The starting design is a 69-residue helical minibinder that lays its second and third helices against the loops of its target, an ankyrin repeat domain-containing protein from Aquimarina.

Starting binder: MSLLERVEEILKDKFGMNPTDAQREFLEKNMDYIEEIYEEIKDEFGDEDIVQEKLEEYVEMIYEKLKDV

Target: MNVSDNIKKLLEHLNSIDVHSVDALGETPLMKACSQNADSAVDLLIKKGANVNYYNEKSIGGPATALMLAAATNAEETVKILIENNAEIETCHKINGMTALMFAAKNNAEKALQVLLQSGANLEAKTFGLIGVGKTALILAVTENHKEIVGLLLQKGAKTKPLGAIDRKKISAAMVKWLKAKGAL

This is the structural model for those sequences.
Amino acid sequence: MNVSDNIKKLLEHLNSIDVHSVDALGETPLMKACSQNADSAVDLLIKKGANVNYYNEKSIGGPATALMLAAATNAEETVKILIENNAEIETCHKINGMTALMFAAKNNAEKALQVLLQSGANLEAKTFGLIGVGKTALILAVTENHKEIVGLLLQKGAKTKPLGAIDRKKISAAMVKWLKAKGAL
Amino acid sequence: MSLLERVEEILKDKFGMNPTDAQREFLEKNMDYIEEIYEEIKDEFGDEDIVQEKLEEYVEMIYEKLKDV
């Protein structure tokens, strides 16, 4: 079955789908389309009345909203579509405080990160709970060694003072050197 | 012992839960996130006794979700 036939089959399925259905993992069709970076399906599901702001209460630490999923997978156009359709940008995961911006930063999702920042995502939102209190998107990107993401966050004015409190064992030597060259350490 | 086996042991020993087939499938489908959270707990706290305590806290949160599965 070629790509065109697969797209047609997907679209026929989506036209018959209950957009409010929830699977055993707590995910909606919109969330599944976002995890697959399926822009056409996302647009169609929203037009059929999918809840852009549905929160997966069964989530145990991974992305719990469509926007978090799109951010985590670097789905640039999907992030744009969700935001244009009033996705709440600052929703955080109830277990760990992770926002869509933090999921993008942790997962090295440069394109999604830029869209979120251009849409006014809070640079200074902080984690809580089991993964440590007070981690920002910048801290997550530094400890994950995502230099390009760190650069984008610094360019947007992310506060750097908290970086001085990070245990140096959690930061690569190259990242430390690079941060010092940027004046961020 | 695998992390899934440790989670199941905590569910049994601390919460009296022997997962059903559906509950085990839920755990298995979420193992990537469970592993990621566990690695972050280890990274944040380091000390094996504290890490075990935090893992048990996390498993309590999992238990609360599993009751509805």

All structures here are predicted, and every outcome is computed from them rather than measured.

Two hydrophobic target residues anchor the interface. Target Ile60 is surrounded by binder Phe26, Asn30, Ile34, Ile62 and Lys65, while target Leu130 meets binder Ile41, Lys54, Glu57, Tyr58 and Met61. Binder Glu36, Glu40 and Glu44 add salt bridges to target lysines. Each variant below edits the parent, meaning the best binder so far.

What does p.Ile62Ala do in helix 3? It is predicted to weaken binding greatly. The parent's isoleucine rests against target Ile60, and the variant cannot be placed on the target with confidence. Alanine is probably too small to maintain that hydrophobic contact.

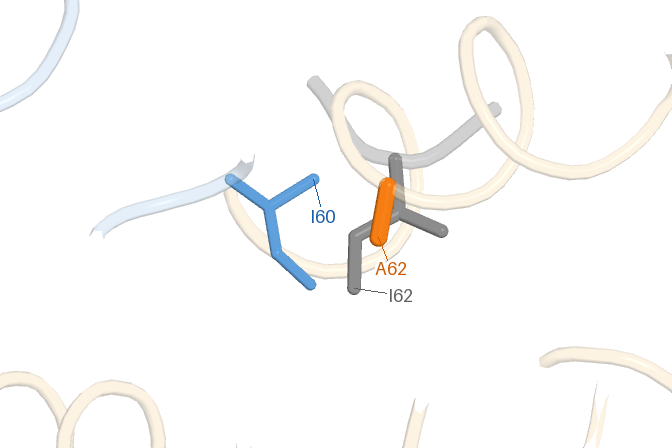
The p.Ile62Ala edit is shown with the old side chain in gray, the new one in orange and target Ile60 in blue. Dashes in these pictures mark polar contacts in a single prediction; only those that persist from model to model count as bonds in the text.

How does p.Lys29Val fare in helix 2? It comes out far behind in the prediction. Lysine lies against target Leu25, whereas valine leaves no reliable binding arrangement. Its shorter reach or its poorer fit to a helix may be responsible.

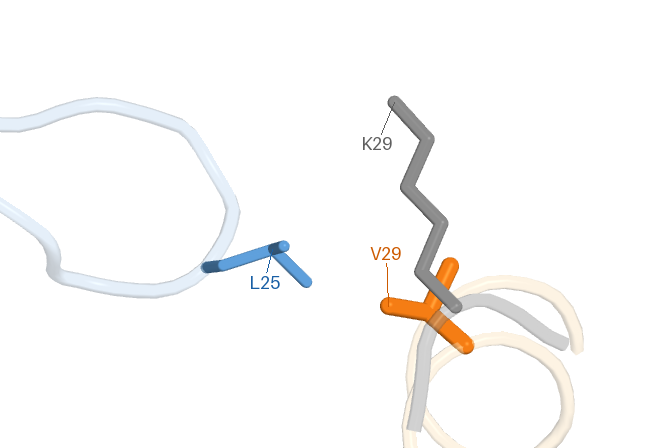
The p.Lys29Val edit appears beside target Leu25.

What follows from p.Phe45Leu + p.Tyr58Phe + p.Ile62Val? The modelled interaction gets much weaker, and the binder's placement becomes uncertain. In the parent, Phe45 grazes target Leu130, Tyr58 hydrogen-bonds to the backbone of target Ile60, and Ile62 touches that same isoleucine. Losing the hydroxyl or trimming the packing could each matter, but their effects cannot be separated.

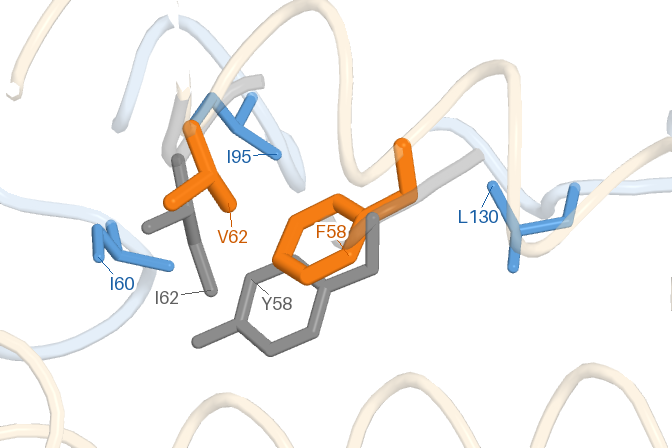
The p.Tyr58Phe and p.Ile62Val edits are shown with target Ile60, Ile95 and Leu130.

And p.Tyr58Met alone? Predicted binding weakens sharply, with no dependable docking. Tyrosine both bonds to the backbone of target Ile60 and covers target Leu130. Methionine offers neither hydroxyl nor ring, suggesting that hydrophobicity alone is insufficient here.

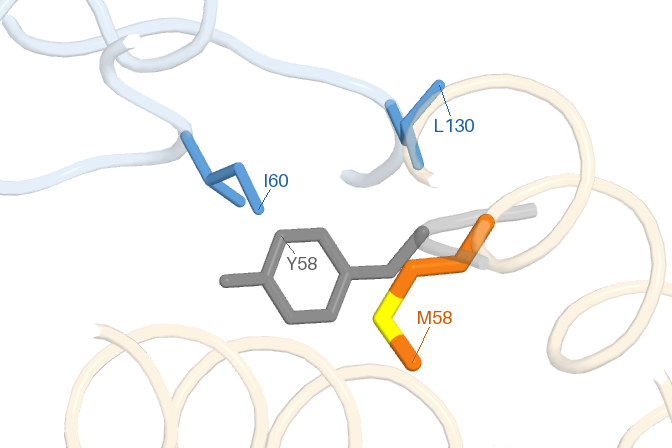
Target Ile60 and Leu130 accompany p.Tyr58Met.

Where does p.Glu36Asp + p.Glu40Lys + p.Ile62Phe land? It falls far behind in the prediction and finds no convincing position on the target. Both original glutamates pair with target Lys106, which a new lysine could repel. Phenylalanine might also crowd target Ile60, so no single edit can be blamed.

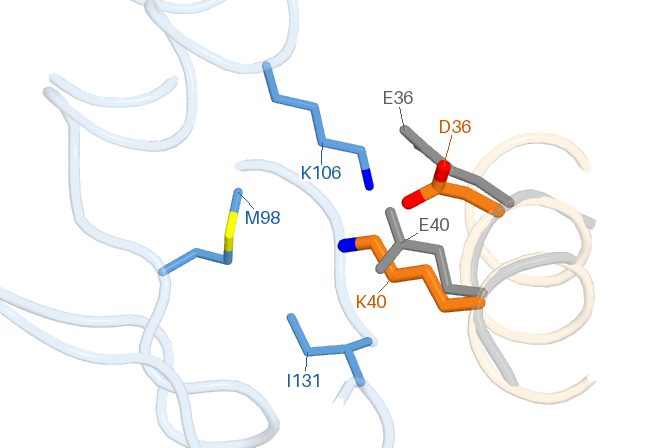
The p.Glu40Lys and p.Glu36Asp edits are overlaid on the parent's pose near target Met98, Lys106 and Ile131.

What happens with p.Glu44Gly in helix 2? The modelled interaction gets weaker. Glutamate touches target Gly132 and forms salt bridges with target Lys135 and Lys170, while glycine makes no lasting contact. Although binder Asp43 now touches target Lys170, the lost charge pairs probably count for more.

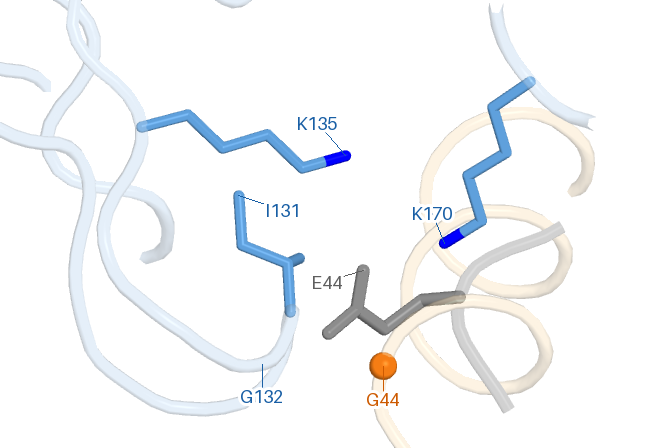
The p.Glu44Gly edit is drawn with target Ile131, Gly132, Lys135 and Lys170.

How does helix 3 take p.Glu57Trp? The edit is predicted to weaken binding severely. Binder Glu57 sits against target Leu130, and tryptophan yields no trustworthy complex. The large ring may not fit, though there are no contacts to confirm this.

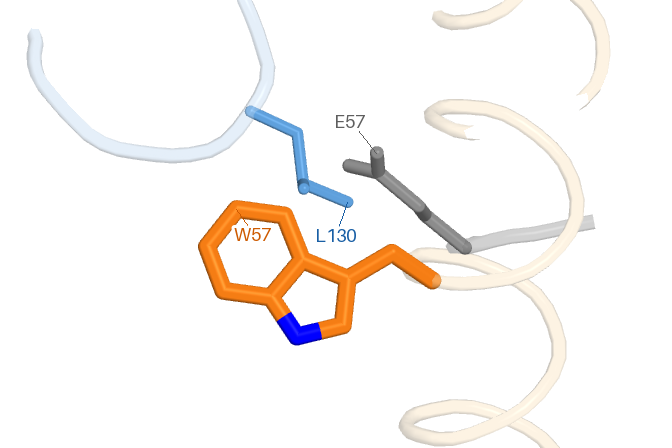
The p.Glu57Trp edit appears with target Leu130.

What about p.Glu44Phe? This variant comes out behind in the prediction. The ring reaches target Ile131, but the salt bridges to target Lys135 and Lys170 disappear, as does the one between binder Glu40 and target Lys106. Together with the glycine result, this suggests that the position benefits from negative charge.

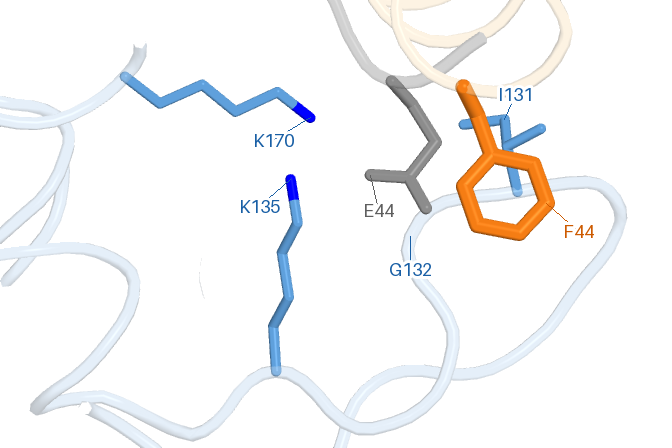
Target Ile131, Gly132, Lys135 and Lys170 are shown around p.Glu44Phe.

What is the effect of p.Phe45Tyr in helix 2? It is predicted to strengthen binding, and the variant becomes the parent. Phenylalanine only brushes target Leu130, while tyrosine lightly touches target Gly129, Leu130 and Gly132. Binder Glu36 also gains packing against target Lys106. A hydroxyl may suit the exposed loop backbone, but such faint contacts do not fully explain the gain.

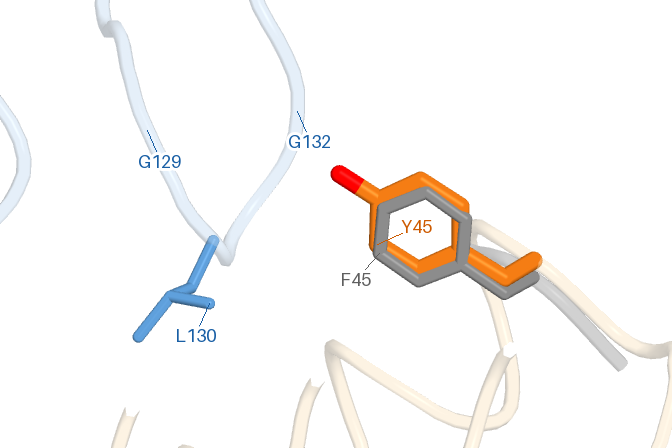
The p.Phe45Tyr edit is shown beside target Gly129, Leu130 and Gly132.

How does p.Glu9Lys + p.Glu40Asp + p.Met61Tyr compare with this parent? It comes out ahead in the prediction, and all three edits carry forward. In helix 3, Met61 touches target Ile95 and Leu130. Its tyrosine replacement contacts target Ile95 and Ile60 and hydrogen-bonds to the backbone of target Ser59. Binder Asp40 keeps the salt bridge to target Lys106, and position 9 in helix 1 has no steady target contact before or after.

Elsewhere, binder Tyr45 gains a hydrogen bond to the backbone of target Leu130, while binder Glu36 loses its salt bridge. The new backbone bonds plausibly help, although no edit is tested alone.

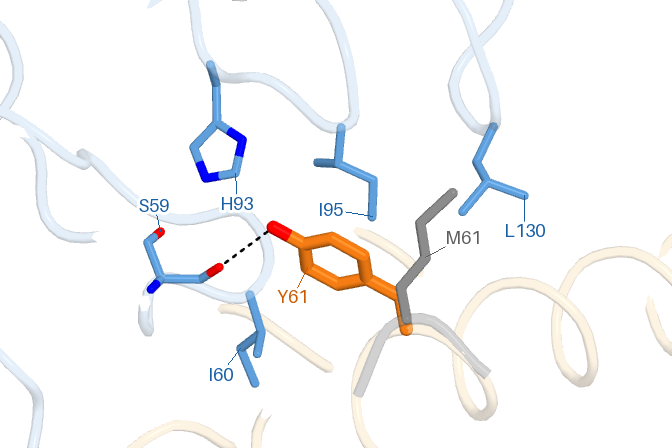
The p.Met61Tyr edit is drawn with target Ser59, Ile60, His93, Ile95 and Leu130.

What comes of p.Tyr33Lys + p.Asp40Glu + p.Tyr61Phe? The modelled interaction gets far weaker. Binder Phe61 keeps its hydrophobic contacts but cannot bond to target Ser59. In helix 2, Lys33 touches target Gly61 where tyrosine covers target Gly62 and Pro63. Binder Glu40 retains the salt bridge, so the two lost tyrosines are the likelier causes, though neither is isolated.

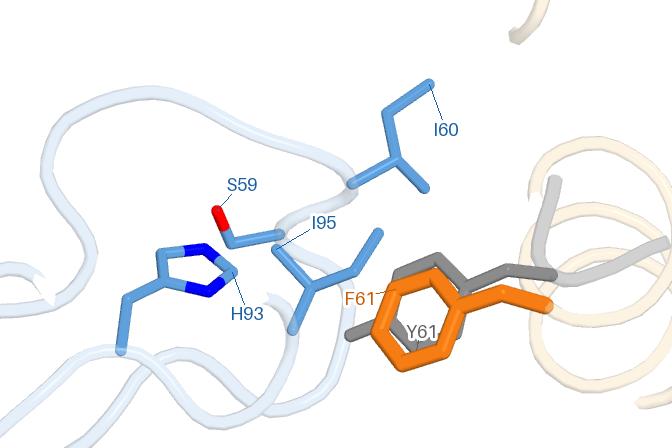
Target Ser59, Ile60, His93 and Ile95 accompany p.Tyr61Phe.

How about p.Tyr33Asp + p.Ile37Asn + p.Glu44Tyr, all in helix 2? Together they are predicted to weaken binding greatly. Binder Asp33 keeps contact with target Gly62 but loses target Pro63, and binder Tyr44 gives up both salt bridges. Binder Asn37 trades packing against target Gly61 for a hydrogen bond to the backbone of target Ile60, which apparently does not compensate.

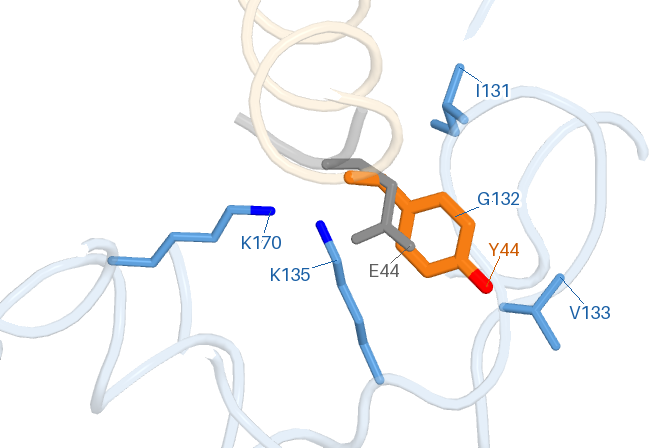
The p.Glu44Tyr edit appears with target Ile131, Gly132, Val133, Lys135 and Lys170.

Where does p.Phe26Tyr + p.Ile37Leu + p.Glu57Gln stand? It comes out behind in the prediction. Binder Tyr26 adds a hydrogen bond to the backbone of target Lys58, and binder position 37 shifts from target Gly61 to target Leu130 and Ile131. Meanwhile, binder Gln57 scarcely reaches target Leu130, and binder Lys65 stops packing against target Glu57. These mixed changes reveal no clear cause.

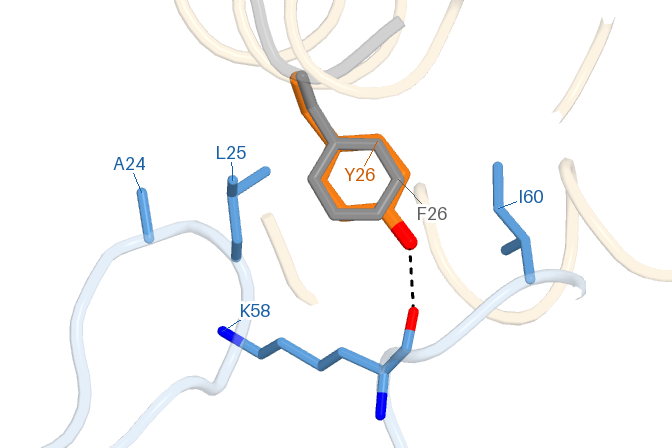
The p.Phe26Tyr edit is shown with target Ala24, Leu25, Lys58 and Ile60.

What does p.Asp40Tyr bring? The modelled interaction gets weaker. The ring lies against target Lys106, Ile131 and Leu140 and removes a negative charge near target Glu144. However, the salt bridge to target Lys106 goes, along with binder Glu44's bridge to target Lys170. Charge pairing seems more valuable here than extra packing.

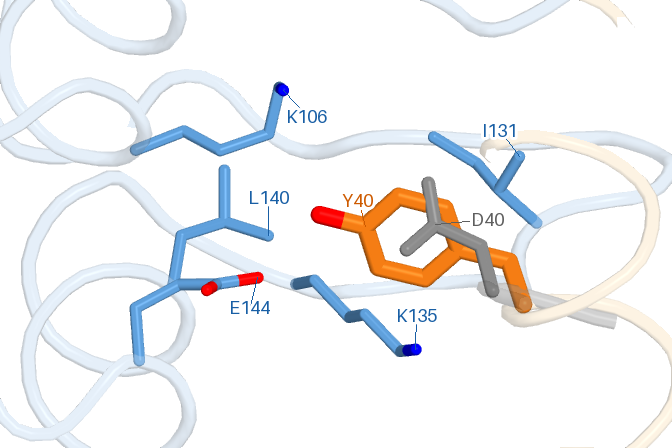
Target Lys106, Ile131, Lys135, Leu140 and Glu144 are drawn around p.Asp40Tyr.

How does p.Asp40Val + p.Lys54Arg + p.Tyr58Arg perform? Predicted binding is much weaker, with no well-defined complex. Valine cannot pair with target Lys106 as aspartate does, and both arginines replace residues that touch target Leu130. A charge at the largely hydrophobic site of binder Tyr58 may be costly, but the effects are entangled.

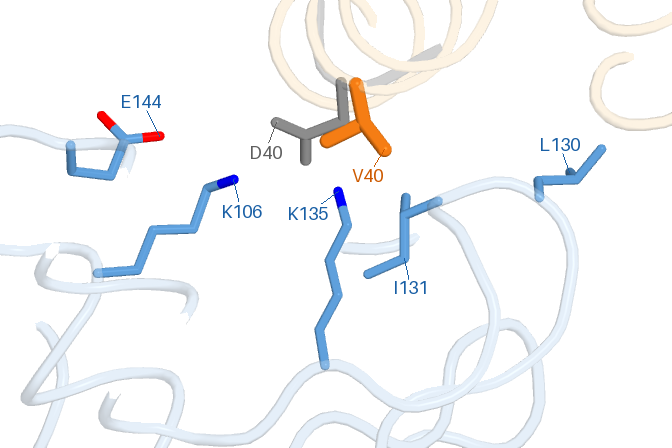
The p.Asp40Val edit is overlaid on the parent's pose with target Lys106, Leu130, Ile131, Lys135 and Glu144.

What results from p.Tyr58Asn? It falls far behind in the prediction, and its docking is uncertain. The parent's tyrosine spans target Ile95 and Leu130 while bonding to the backbone of target Ile60. Asparagine can form hydrogen bonds, but is probably too short and polar to do both jobs.

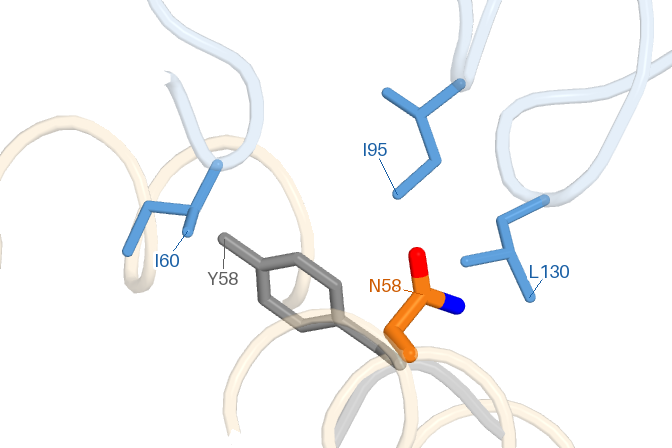
The p.Tyr58Asn edit is overlaid on the parent's pose beside target Ile60, Ile95 and Leu130.

The best design overall carries p.Glu9Lys + p.Glu40Asp + p.Phe45Tyr + p.Met61Tyr. It comes out far ahead of the start in the prediction, with a confidently modelled interface.

Final binder: MSLLERVEKILKDKFGMNPTDAQREFLEKNMDYIEEIYEDIKDEYGDEDIVQEKLEEYVEYIYEKLKDV

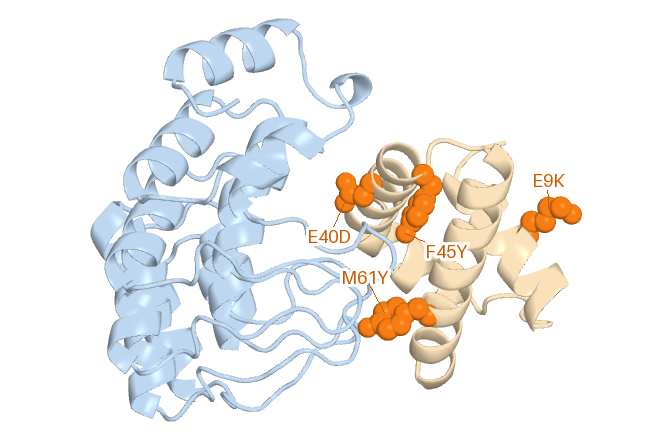
The final complex shows the target in pale blue and the binder in pale orange, with side chains that differ from the start as orange spheres.

The predictions favor a binder that covers target Ile60, Ile95 and Leu130 while hydrogen-bonding to the nearby loop backbone. Tyrosine suits this task at binder positions 45, 58 and 61, which bond to target Leu130, Ile60 and Ser59 respectively. Single edits also support keeping binder Lys29, Glu57 and Ile62 for their packing, while the case for binder Phe26, Tyr33, Ile37 and Tyr61 rests on combined edits. Acidic side chains are favored at binder position 40, facing target Lys106, and position 44, facing target Lys135 and Lys170. The predictions argue against replacing binder Tyr58, shrinking binder Ile62, putting a bulky ring at binder position 57, or trading those salt bridges for aromatic contact.